Substitutions in a minibinder against a Pseudovibrio thioesterase-domain protein

The target is a Pseudovibrio protein containing a thioesterase superfamily domain.

Target sequence: MTYSFNTDKSISIRDETEFQRFIGYELELFPEEGTAICALNIDAKYANRSGVVHGAIVTMLLDNACGASCSASVDPTGKQPFVTLSLTVNFVAPAICKRLVAKGKVVGGGKSTLFAEAELFDEKNQLIATATGPFKRAPQREARLDDV

Starting binder sequence: HILTDAEKIALAQANAQEILQTAIDFLEAREDARVRTLSLEPLELGPDVVRYRARLRLELRNGDAYLLQADITATATSSTATVTLIRKLPR

Predicted structure:
Amino acid sequence: MTYSFNTDKSISIRDETEFQRFIGYELELFPEEGTAICALNIDAKYANRSGVVHGAIVTMLLDNACGASCSASVDPTGKQPFVTLSLTVNFVAPAICKRLVAKGKVVGGGKSTLFAEAELFDEKNQLIATATGPFKRAPQREARLDDV
Amino acid sequence: HILTDAEKIALAQANAQEILQTAIDFLEAREDARVRTLSLEPLELGPDVVRYRARLRLELRNGDAYLLQADITATATSSTATVTLIRKLPR
């Protein structure tokens, strides 16, 4: 796992879980704002033969940005897990690009359930997709530092 | 007022120390752990940038310990620390 810390108090997380390492996305948390970014550099393994990124990858980036924003909004370390109860995704444009960036934020909720939204942009800052949905606070686990 | 080279280096070094402490504090809170600095090696010291490599020991409440590496880059006005898990340490 890799954490990066910056002057602006943002926190970047890479290679923390097996899924994150396998997919290759980066996560950036902004606890003071209650927002998060999930980003992925695109190569052929994410796309069909026409170079269009698969909708499952688009959805995964939006879902991660939403969930991470929920965690960052209640926990400055981003340790508080949330689970997706549902997610509505609108695919606005085909993802033919070199990089996708999902920007997530909490828009409402209470202690146990938060409502989050996310927007997905390509490297040209074109809107590719949007998502919204409820996220439920989940129990925390013991420390998850595994052998590398 | 224009900063001298020595003042730029001193500010950059202070910024490097601050961001390393920020990383340590984050790790202690997130992992419920204690973190010690084992070493801090200067890689570059100049008025435009300072760079350090730190080795950290992270110890969990159950006694398991891990070796981490922190790569730090700072200027008079900015800083970044990148912390990577290297290996689990034997008990």

All structures and outcomes here are computed rather than measured, with each effect drawn from a comparison of predicted interfaces.

1. Does A23S send predicted binding up, down, or leave it flat against the starting design, the first baseline? Down. Binder A23, in helix 1, rests against target F5, and with serine the complex cannot be modelled reliably. A hydroxyl probably suits that nonpolar ring less well than a methyl does.

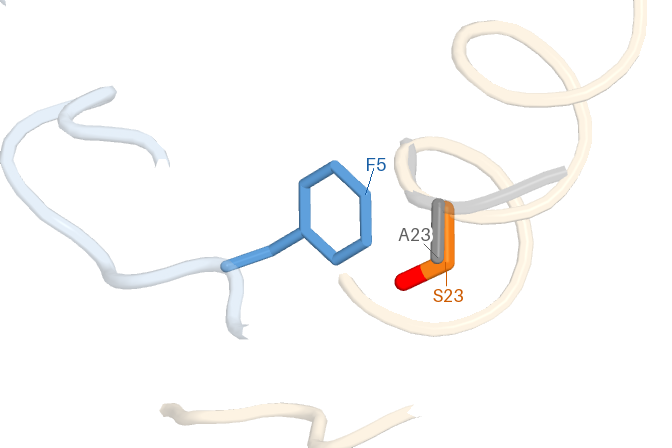
A23S on the baseline pose near target F5, with the old side chain gray, the new one orange and target residues blue. Throughout, dashed lines are the polar contacts of just the one model drawn; the description keeps to bonds found in a majority of the models.

2. How do S79A, T80R and I86K, all in strand 4, look for binding? Poor; predicted binding deteriorates. Binder position 79 loses its side-chain hydrogen bond to target T7, while R80 bonds to target S4 as well as N6, and position 86 still only grazes target V148. Binder E31 gains a hydrogen bond to target Y3 but nears target E16, a possible source of charge repulsion.

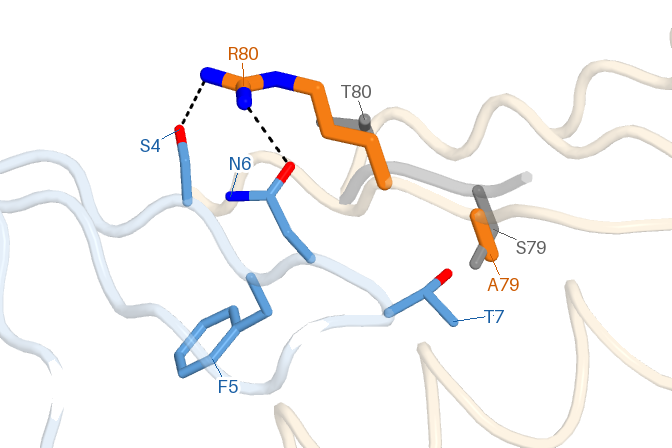
S79A and T80R with target S4, F5, N6 and T7.

3. Do A23L, F26L and A29I together improve, impair, or maintain binding? They are predicted to impair it severely. Binder F26 normally lies against target Y3, F5, I11 and T77, and the variant has no dependable placement. Losing that ring or crowding target F5 from position 23 could be responsible, but these helix substitutions are not separated.

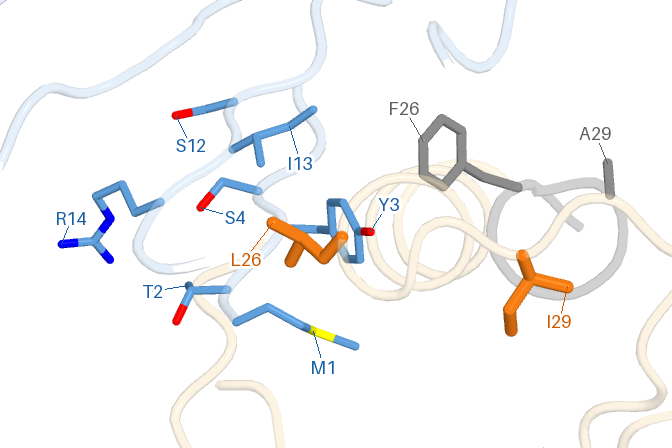
F26L and A29I on the baseline pose, with target M1 to S4 and S12 to R14.

4. What's the binding verdict on I86L? Indifferent: no real change is predicted. Either side chain only brushes target V148, so rearranging its branches probably matters little. The starting design remains the baseline.

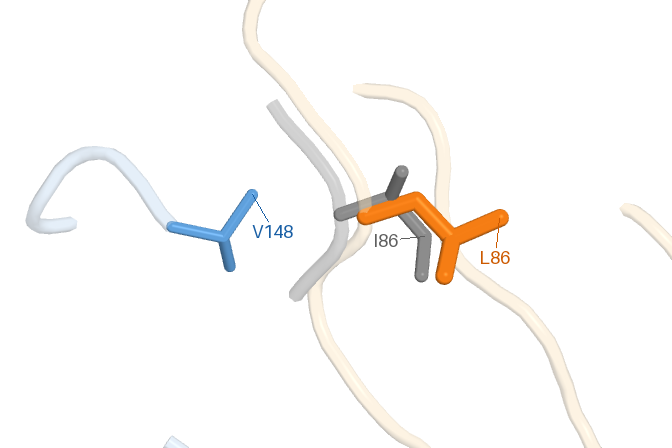
I86L with target V148.

5. Up, down, or flat: how do E31F, S79A and T80R affect predicted binding? Up, and all three enter the baseline. Binder E31 contacts only target L145, whereas F31 reaches M1, Y3, A143 and L145. Binder A79 keeps its backbone bonds to target T7, R80 lacks threonine's bond to target N6, and a backbone bond to target K79 passes from binder R30 to A29. Since the two strand substitutions also appear in step 2, the likeliest source of the gain is a ring replacing an acid in a largely nonpolar patch, though E31F is never tested alone.

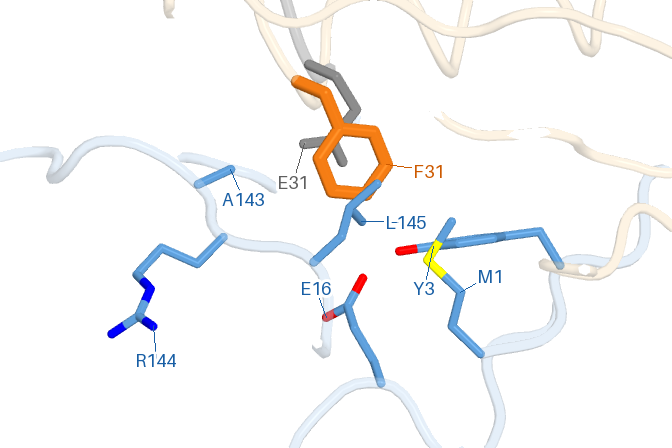
E31F with target M1, Y3, E16, A143, R144 and L145.

6. How do I19M, F31A and A81E look for binding? Very poor; predicted binding falls sharply. In the baseline, binder I19 touches target F5 and N6, and binder A81 pairs with the F5 backbone. No reliable complex emerges for the variant. Removing the broad contact of binder F31 is one plausible cause, but the other substitutions may contribute.

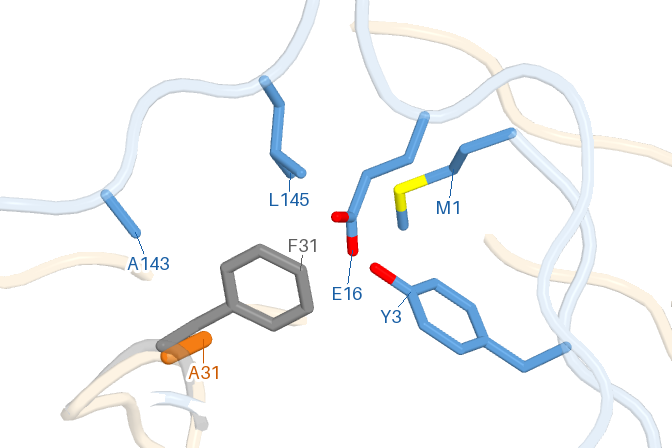
F31A on the baseline pose, with target M1, Y3, E16, A143 and L145.

7. Is A79L expected to improve, impair, or maintain binding? It likely impairs it greatly. Binder A79 holds target T7 through backbone hydrogen bonds, and leucine leaves the binder's placement uncertain. Serine and alanine both support this pairing, which suggests room for only a small side chain.

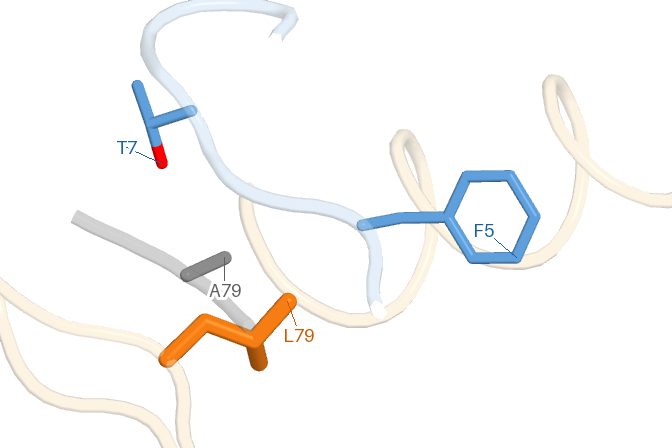
A79L on the baseline pose, with target F5 and T7.

8. What's the verdict on R30N, L58W and A81Y? Unfavorable: weaker predicted binding. The binder docks differently, with Y81 pairing with the backbone of target L87 instead of F5. Binder N30 lacks arginine's salt bridge to target E16 and hydrogen bond to T77, while binder W58 leans on target L145. The new contacts apparently fail to make up for the old.

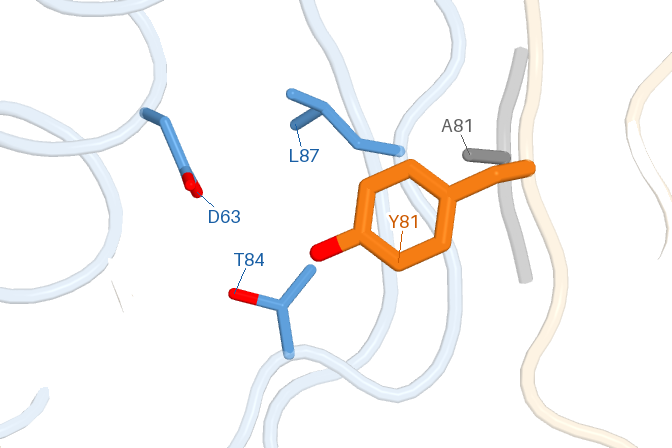
A81Y with the old binder laid onto the new pose, showing target D63, T84 and L87.

9. Do Y66L, T82W and V83Y move predicted binding up, down, or not at all? Far down. In the baseline, binder Y66 contacts target L145, T82 hydrogen-bonds to target S4, and V83 pairs with target Y3 while touching F5. The variant cannot be placed with confidence, perhaps because two bulky rings disrupt the strand pairing.

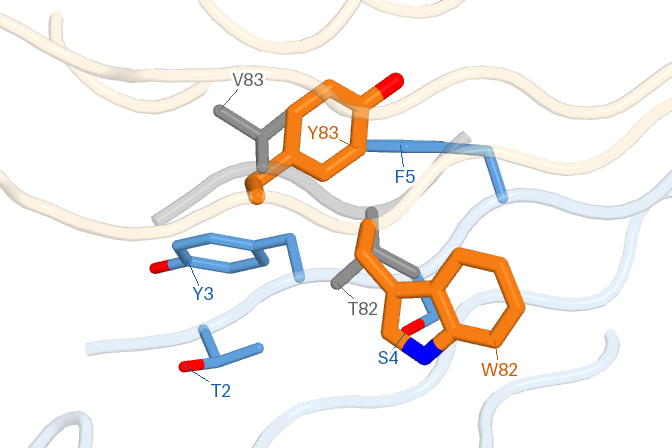
V83Y and T82W on the baseline pose, with target T2, Y3, S4 and F5.

10. How do A23W, R80L and T84Y look for binding? Very poor; modelled binding deteriorates greatly. Beforehand, binder A23 meets target F5, R80 skims target F5 and N6, and T84 touches target T2. Afterward there is no trustworthy arrangement. Tryptophan in alanine's space is a natural suspect, although it is not isolated.

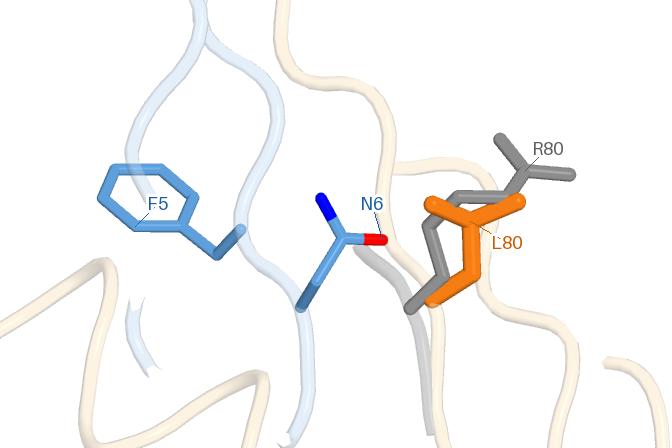
R80L on the baseline pose, with target F5 and N6.

11. Does A81K improve, impair, or maintain binding? The prediction is a large impairment. Binder A81 makes a backbone hydrogen bond with target F5, and lysine yields no settled complex. Glutamate and tyrosine here also belong to losing variants, consistent with a need for a small residue.

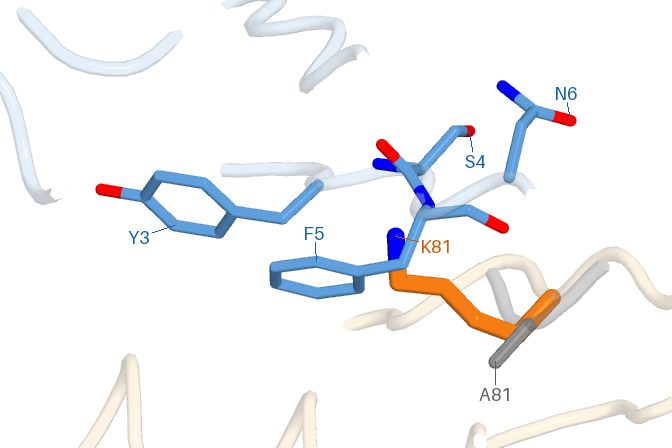
A81K on the baseline pose, with target Y3, S4, F5 and N6.

12. What's the binding verdict on I19Y? Unfavorable: much weaker predicted binding. Binder I19 fits against target F5 and N6, whereas the tyrosine variant finds no convincing fit. Its long, rigid side chain may be unable to occupy the same space.

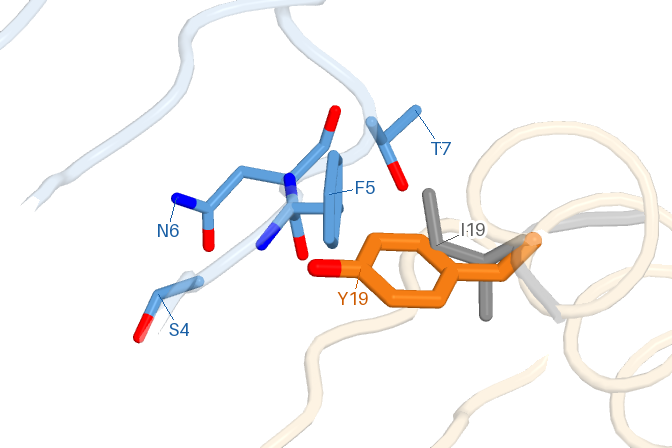
I19Y on the baseline pose, with target S4, F5, N6 and T7.

13. Up, down, or flat: how does R30H affect computed binding? Steeply down. Binder R30 touches target Y3, forms a salt bridge with E16 and bonds to the T77 backbone. With histidine, the docking is unresolved. Being shorter and mostly neutral, histidine probably cannot supply the reach or the charge, much like asparagine in step 8.

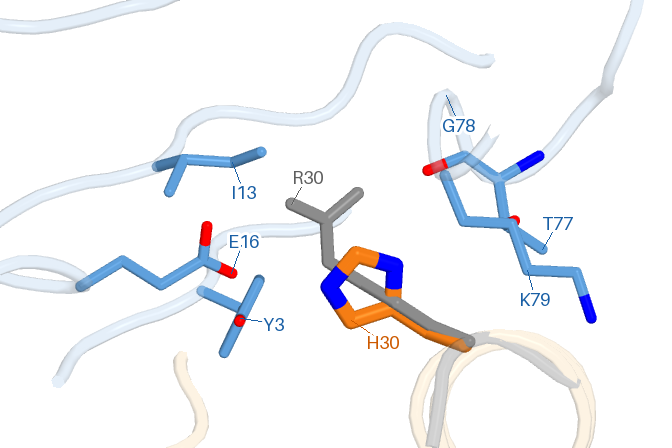
R30H on the baseline pose, with target Y3, I13, E16, T77, G78 and K79.

14. How does I86K alone look for binding? Promising: predicted binding improves, and K86 joins the baseline. Binder I86 has only a glancing contact with target V148 and lysine has no consistent partner, so the contacts do not explain the gain. Its presence in step 2 shows that a losing combination can include a substitution that helps in another setting.

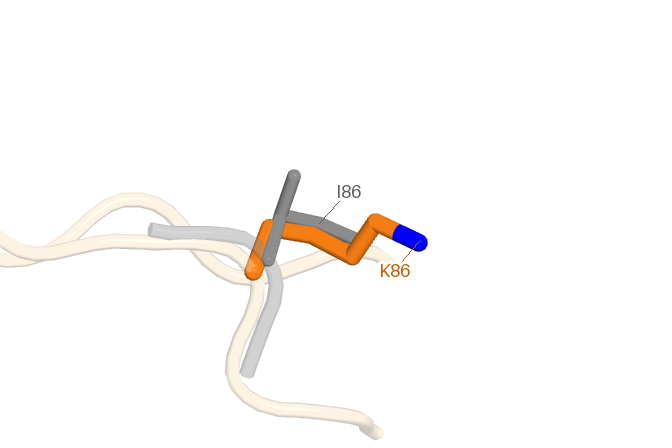
I86K, with no target residue near enough to draw.

15. Is V83L expected to improve, impair, or maintain binding? It likely maintains it. Leucine preserves both the backbone bond to target Y3 and the nonpolar contact with F5, so one extra carbon seems tolerated. The baseline keeps valine.

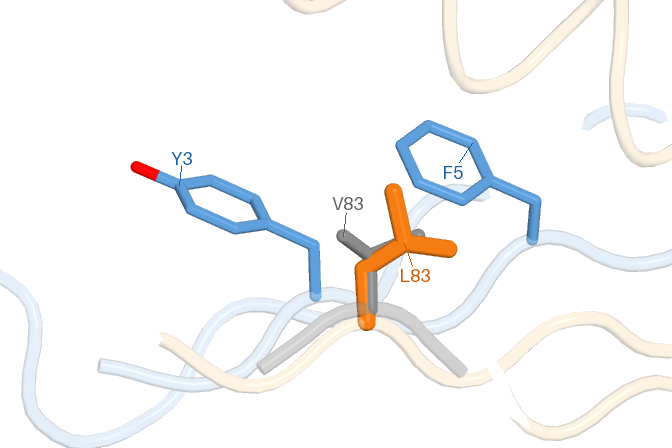
V83L with target Y3 and F5.

16. What's the verdict on A29R? Favorable: stronger predicted binding, and R29 is carried forward. This helix position keeps its backbone bond to target K79, while arginine adds a salt bridge to target D75 and lies along P76 and T77. These loop contacts appear to outweigh the nearby positive charge of target K79.

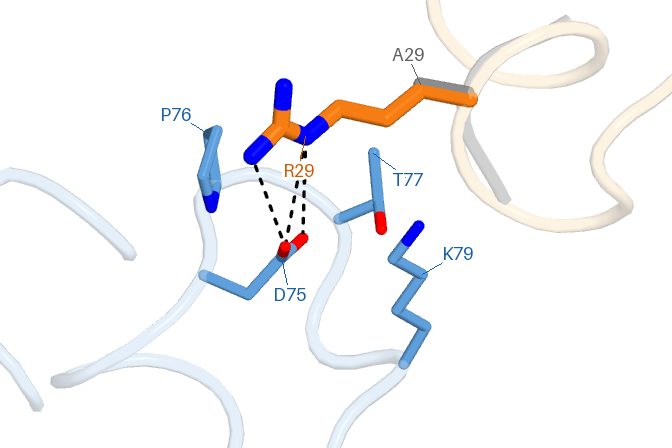
A29R with target D75, P76, T77 and K79.

17. Is predicted binding up, down, or flat with R80K? Flat. In the current baseline, binder R80 hydrogen-bonds to target S4, whereas lysine merely grazes S4, F5 and N6. That bond seems to contribute little. Arginine stays.

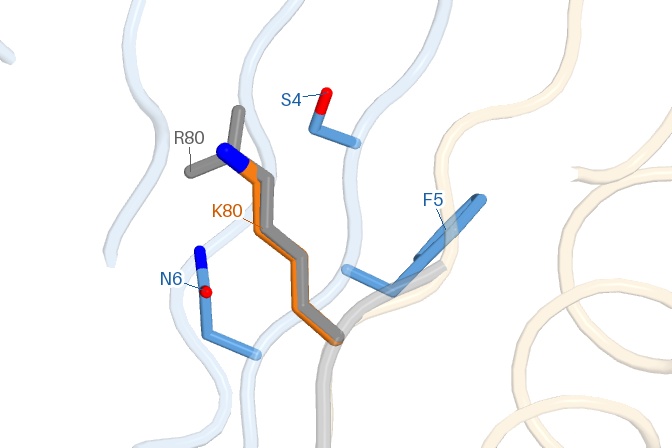
R80K with target S4, F5 and N6.

18. How do A23V, V83M and L85M look for binding? Very poor; predicted binding drops a long way. Binder V23 still meets target F5, but the side chain at 83 shifts from F5 to Y3. Binder M85 touches target M1 without the former backbone bond, and binder L27 loses target Y3. Added bulk may disturb how helix and strand meet the target, though no single substitution can be blamed.

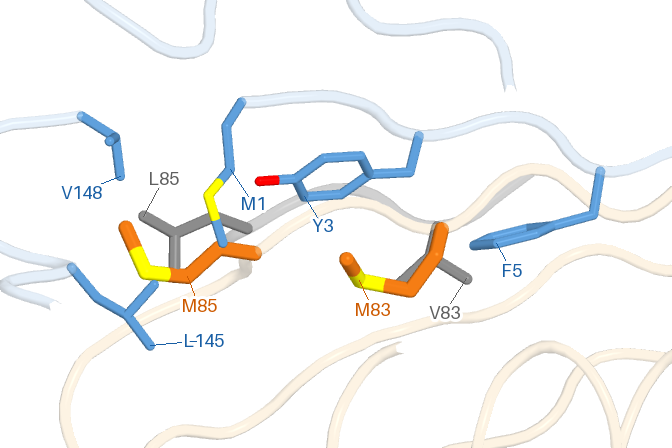
L85M and V83M with target M1, Y3, F5, L145 and V148.

The best design is the baseline from step 16, carrying A29R, E31F, S79A, T80R and I86K. It is predicted to bind far better than the start, with a confidently modelled interface.

Final binder sequence: HILTDAEKIALAQANAQEILQTAIDFLERRFDARVRTLSLEPLELGPDVVRYRARLRLELRNGDAYLLQADITATATSARATVTLKRKLPR

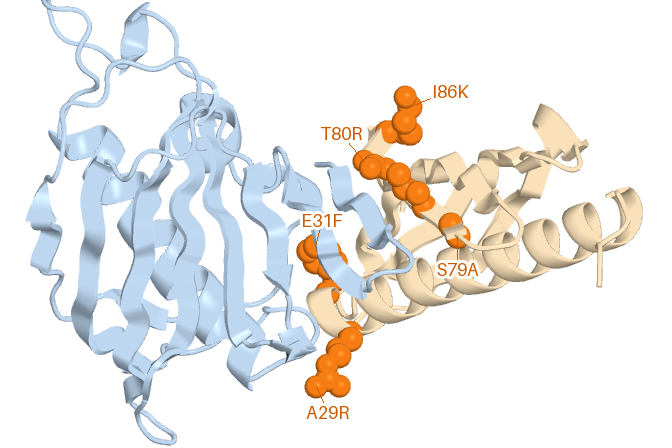
The whole final complex, with the target pale blue, the binder pale orange and side chains that differ from the start as orange spheres.

The predictions favor a binder whose strand 4 pairs with the target's N-terminal segment, joining the backbones of binder positions 79, 81, 83 and 85 to target T7, F5, Y3 and M1. Small residues suit 79 and 81, valine or leucine suits 83, and arginine or lysine serves at 80. Lysine is preferred at 86, for reasons the contacts leave open.

On helix 1, they favor nonpolar I19, A23, F26 and L27 around target F5 and Y3, and probably a ring at 31 reaching target M1, Y3, A143 and L145. Arginines at binder positions 29 and 30 complement target D75 and E16. The changes to avoid are added bulk at binder positions 19, 79 and 81 (and probably 23), a polar group at 23, and a shorter, uncharged residue at 30.